The target is a TetR/AcrR family transcriptional regulator from Paenibacillus.

Target sequence: MKKRKSSNRDTVLRVAAELFLKAGYHSTSMDDIVAISKVSKTNIYYHFASKEAILLEIVDDAVAYYDARSALIIAQQHVDVITRIEFLLRLIAYDPYQQDCRVGGTFLTLFAQTSREVPAVRERIDKFFRSKQQLLEQLLEEGISNGQLHVSLPIPQTAALVLSIFEGGLFLSEVYQDGDLLQHVFQSLEWLMRVQSPMRTTY

Starting minibinder: DDDDDDEDDEEFLFLIEELLERGWSLELAERILRHYREFYEELKEEVKRNSGSGDKEGKKLKKDLKRSKKTYKKLMKIVRRLKGR

All structures and outcomes here are computed predictions, not laboratory measurements.

What happens if the binder's arginine 31 goes to histidine and histidine 35 to glutamate? Arg31 touches target Thr83 and forms a salt bridge with Glu86, while His35 rests on target Val79 and Asp80, hydrogen-bonding to the latter's backbone. Predicted binding is reduced, so the starting design stays. Both new residues hydrogen-bond to Thr83, but the salt bridge disappears and the long glutamate brings its negative charge near Asp80. Either could be responsible.

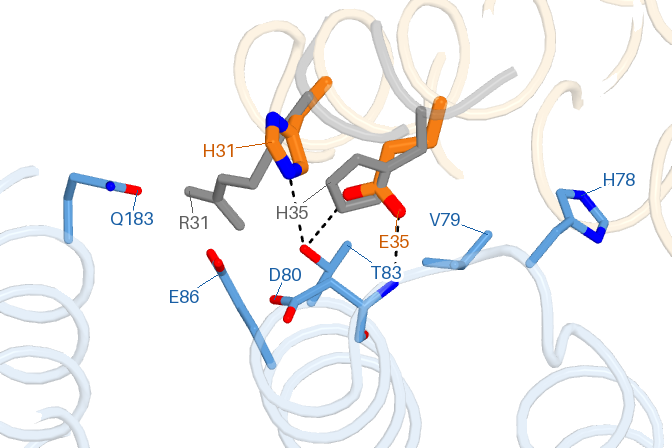
Arginine 31 to histidine and histidine 35 to glutamate near target Asp80, Thr83 and Glu86, with old side chains gray, new ones orange and target residues blue. Dashes in these pictures mark polar contacts in a single prediction; the description keeps to bonds found in a majority of the models.

How about arginine 22 to histidine with tyrosine 36 to phenylalanine? Binder Arg22 lies against target Tyr94 and Gln99, and Tyr36 touches target His78 and hydrogen-bonds to Gln76. Predicted affinity is higher, making this the best design so far. His22 keeps the arginine's contacts, while Phe36 gives up the hydrogen bond and settles against His78 and Val79. A nonpolar ring may suit that target loop, though neither replacement is tested alone.

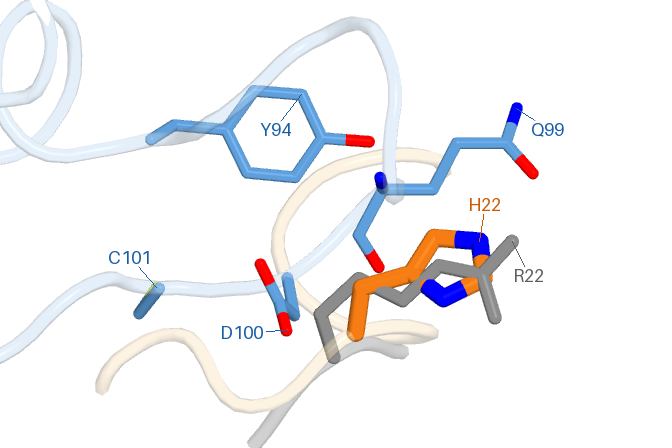
Arginine 22 to histidine, beside target Tyr94 and Gln99.

What comes of changing glutamate 7 to aspartate and isoleucine 32 to threonine? Binder Glu7 has no lasting contact, whereas Ile32 leans on target Phe87. The pair is expected to hurt and is dropped. Asp7 remains uninvolved and Thr32 still reaches Phe87, but binder Phe12 and Leu15 lose touch with that ring. A smaller, polar residue probably unsettles the hydrophobic cluster around it.

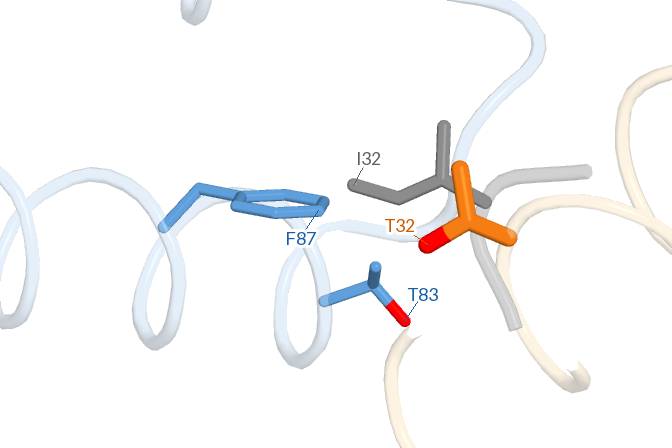
Isoleucine 32 to threonine, with target Thr83 and Phe87.

What if tryptophan 24 goes to leucine and histidine 35 to aspartate? Trp24, in a binder loop, covers target Phe87 and Arg90, while His35 meets target Val79 and the Asp80 backbone. Predicted binding is improved, and both replacements join the best design so far. The new residues keep those contacts, and binder Leu19 and Ile32 now reach target Leu91 and Val79, respectively. Smaller side chains may let the helices seat more closely, with aspartate perhaps too short to bring its charge near Asp80 as glutamate does.

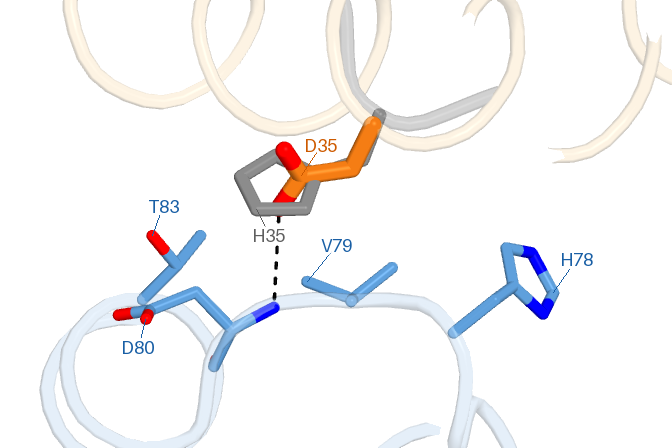
Histidine 35 to aspartate, alongside target Val79 and Asp80.

How does the binder take phenylalanine 14 to tyrosine and leucine 15 to serine? In its first helix, Phe14 has no steady partner, while Leu15 nestles among target Arg69, Ile73 and Phe87. This variant has lower predicted affinity. Tyr14 only grazes the target, and Ser15 hydrogen-bonds to Arg69 but abandons the packing. That bond seems a poor trade for buried nonpolar surface.

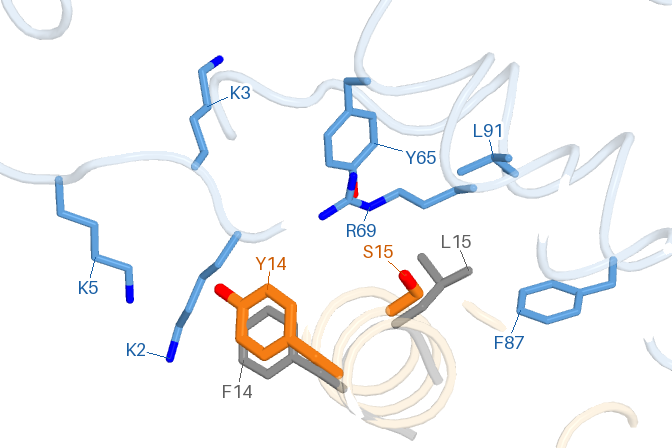
Leucine 15 to serine and phenylalanine 14 to tyrosine, with target Lys2, Arg69 and Phe87.

What about aspartate 8 to isoleucine with methionine 76 to leucine? Binder Asp8 touches target Leu72, and Met76, in the binder's third helix, makes no regular contact. Predicted binding is essentially unchanged, and neither is kept. Ile8 merely brushes Leu72 and binder Leu76 stays out of the interface, so little new surface seems to be buried.

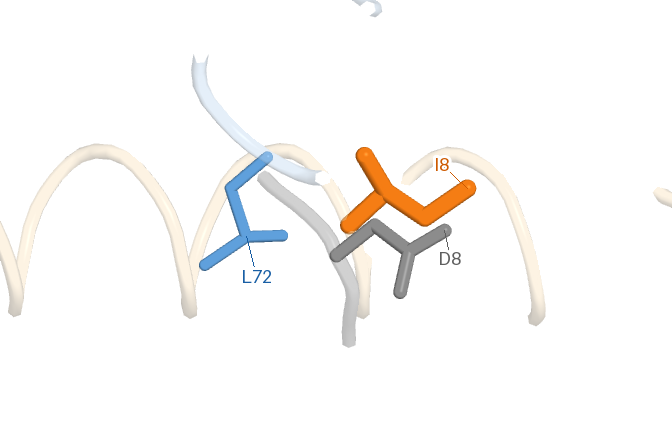
Aspartate 8 to isoleucine, next to target Leu72.

And if aspartate 8 to isoleucine comes with arginine 31 to lysine? Binder Asp8 sits on target Leu72, while Arg31 hydrogen-bonds to target Thr83 and pairs with Glu86. Predicted affinity is about level with the best design so far, which stays in place. Ile8 again skims the surface. Lys31 loses the hydrogen bond but preserves the salt bridge, suggesting that positive charge is what matters here.

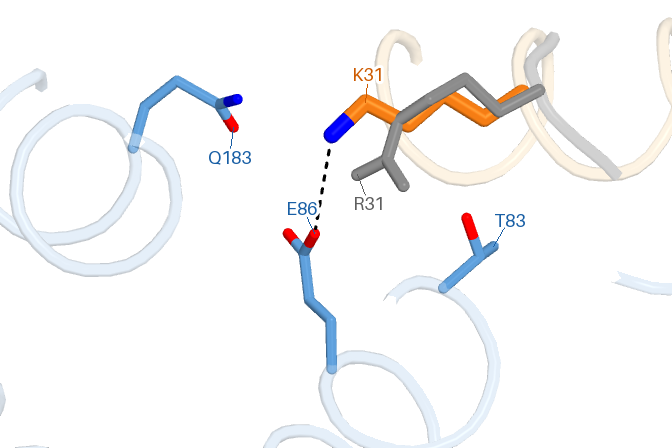
Arginine 31 to lysine, with target Thr83 and Glu86.

What follows from arginine 31 to tyrosine and phenylalanine 36 to alanine? In the binder's second helix, Arg31 engages target Thr83 and Glu86, and Phe36 rests on target His78 and Val79. Predicted binding is sharply reduced. The binder shifts, Tyr31 meets target Gln187 and Glu190 instead, and Ala36 has no stable contact. Binder Asp35 also ends up near the like charge of target Asp80. Losing both the salt bridge and the ring probably leaves this helix poorly anchored.

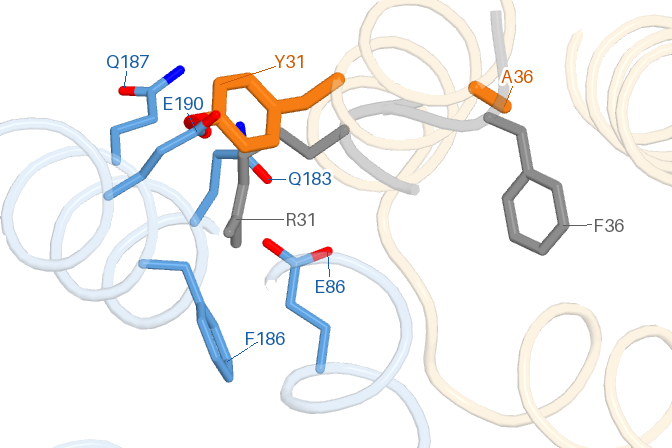
Arginine 31 to tyrosine and phenylalanine 36 to alanine, with the old binder overlaid on the new pose near target Glu86, Gln187 and Glu190.

How do phenylalanine 14 to tryptophan and phenylalanine 39 to tyrosine fare? Binder Phe14 lacks a lasting contact, and Phe39 lies on target His78. The variant leaves predicted binding much the same and is set aside. Trp14 finds no partner either, and Tyr39 keeps the His78 contact, its hydroxyl apparently adding little.

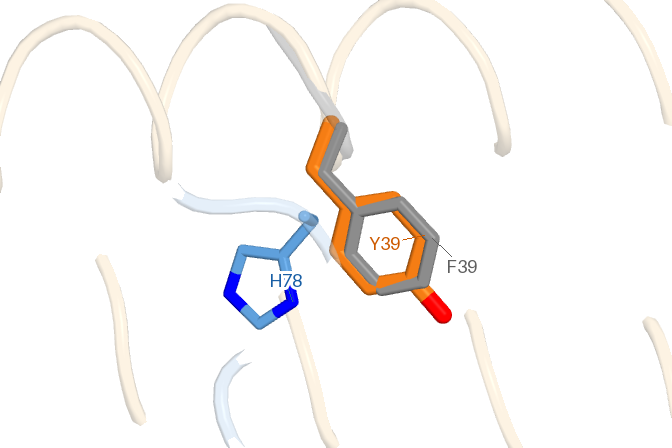
Phenylalanine 39 to tyrosine, beside target His78.

What if leucine 24 goes to phenylalanine and leucine 28 to alanine? Both binder leucines touch target Phe87, with Leu24 also against Arg90 and Leu28 against Thr83 and Glu86. Predicted affinity is far lower. Phe24 makes no steady contact, Ala28 retains only Phe87, and binder Phe12 and Leu15 come away from that ring. The hydrophobic cluster appears to loosen, though the blame cannot be divided between the replacements.

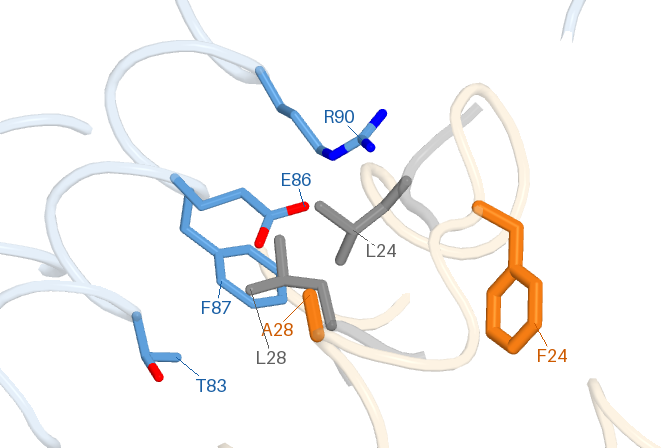
Leucine 28 to alanine and leucine 24 to phenylalanine, with target Thr83, Glu86, Phe87 and Arg90.

What is the effect of leucine 15 to tryptophan with arginine 31 to tyrosine? Binder Leu15 fits among target Arg69, Ile73 and Phe87, and Arg31 bonds with target Thr83 and Glu86. Together they are expected to hurt badly. The binder cannot be placed reliably, so there are no contacts to explain the result. Crowding at position 15 and the missing charge at 31 are plausible guesses.

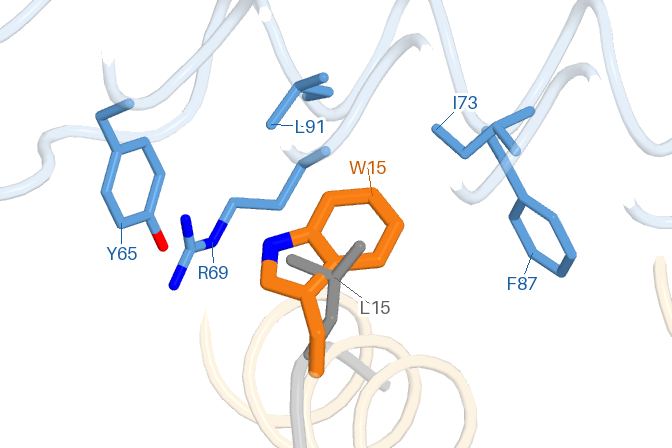
Leucine 15 to tryptophan, with target Arg69, Ile73 and Phe87.

How about leucine 15 to tyrosine and leucine 24 to glutamate? These binder leucines share target Phe87, with Leu15 also touching Arg69 and Ile73, and Leu24 touching Arg90. Predicted binding is greatly reduced. Tyr15 keeps only Arg69, while Glu24 forms a salt bridge and a backbone hydrogen bond with Arg90. Neither touches Phe87, and the new polar contacts apparently cannot make up for the lost packing.

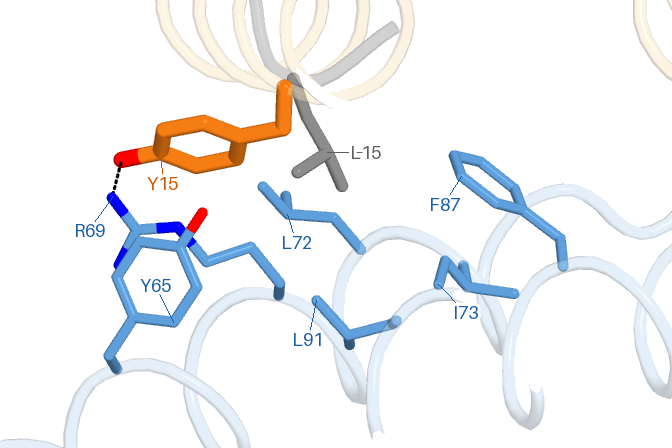
Leucine 15 to tyrosine, near target Arg69, Ile73 and Phe87.

What happens with glutamate 11 to methionine and phenylalanine 39 to lysine? Binder Glu11 rests on target Leu72, and Phe39 on target His78. Predicted affinity hardly moves, so the best design so far stands. Each new side chain keeps its predecessor's partner, suggesting that these positions tolerate quite different chemistry.

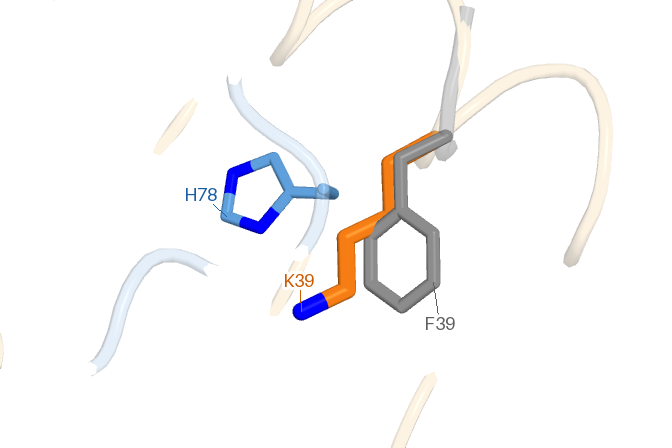
Phenylalanine 39 to lysine, next to target His78.

Where do isoleucine 16 to valine and aspartate 35 to serine lead? Binder Ile16 touches target Phe87, while Asp35 touches target Val79 and hydrogen-bonds to the Asp80 backbone. There is no clear change in predicted binding, and the variant is not kept. Val16 and Ser35 preserve their packing, though the hydrogen bond goes and binder Ile32 parts from target Val79 and Thr83. Those contacts seem dispensable here.

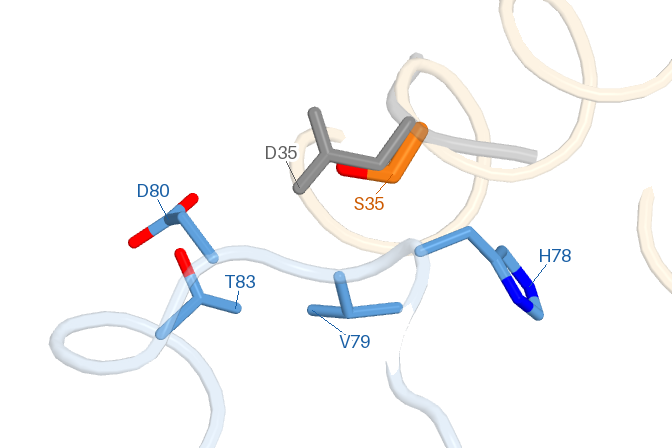
Aspartate 35 to serine, with target Val79, Asp80 and Thr83.

What about glutamate 18 to alanine and serine 25 to alanine? Binder Glu18 hydrogen-bonds to target Tyr65 and Tyr94, whereas Ser25 only grazes target Arg90. Predicted affinity is lower. Ala25 grazes it likewise, but Ala18 loses contact, and binder Leu19 leaves target Leu91. The missing tyrosine bonds are the likeliest cause, despite a new salt bridge between binder Glu11 and target Arg69.

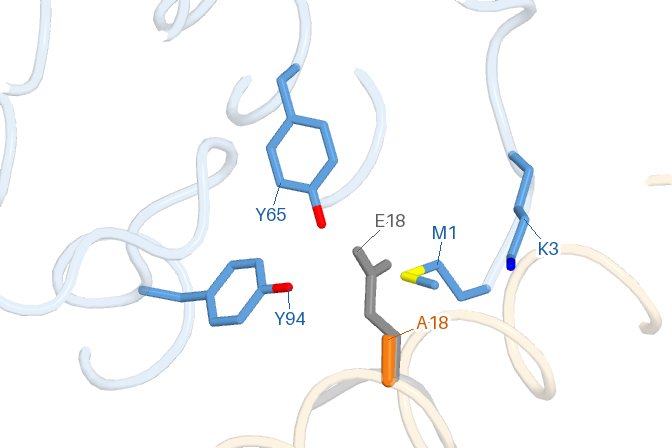
Glutamate 18 to alanine, beside target Tyr65 and Tyr94.

The best design overall carries arginine 22 to histidine, tryptophan 24 to leucine, histidine 35 to aspartate and tyrosine 36 to phenylalanine. Its predicted binding is greatly improved over the start, and its interface is modelled with confidence.

Final sequence: DDDDDDEDDEEFLFLIEELLEHGLSLELAERILRDFREFYEELKEEVKRNSGSGDKEGKKLKKDLKRSKKTYKKLMKIVRRLKGR

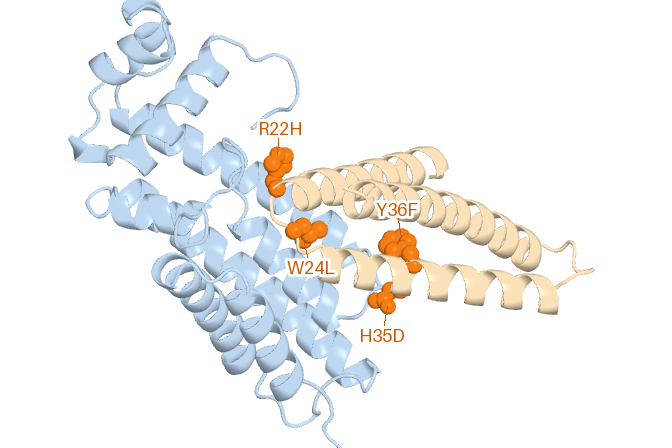
The whole final complex, with the target pale blue, the binder pale orange and side chains that differ from the start as orange spheres.

The predictions favor a binder that surrounds target Phe87 with nonpolar side chains: Phe12, Leu15, Ile16, Leu19, Leu24, Leu28 and Ile32. Around that core, they favor a glutamate at 18 for target Tyr65 and Tyr94, a positive charge at 31 for target Glu86, and phenylalanine at 36 against target His78 and Val79. A short polar residue suits binder position 35, while 8, 11, 14 and 39 look permissive.

Since the replacements come in pairs, individual effects remain inferences. Still, the predictions argue against shrinking Leu28 or Phe36 to alanine, putting polar residues in the core or bulky rings at 15 or 24, and giving up the polar partnerships at 18 and 31.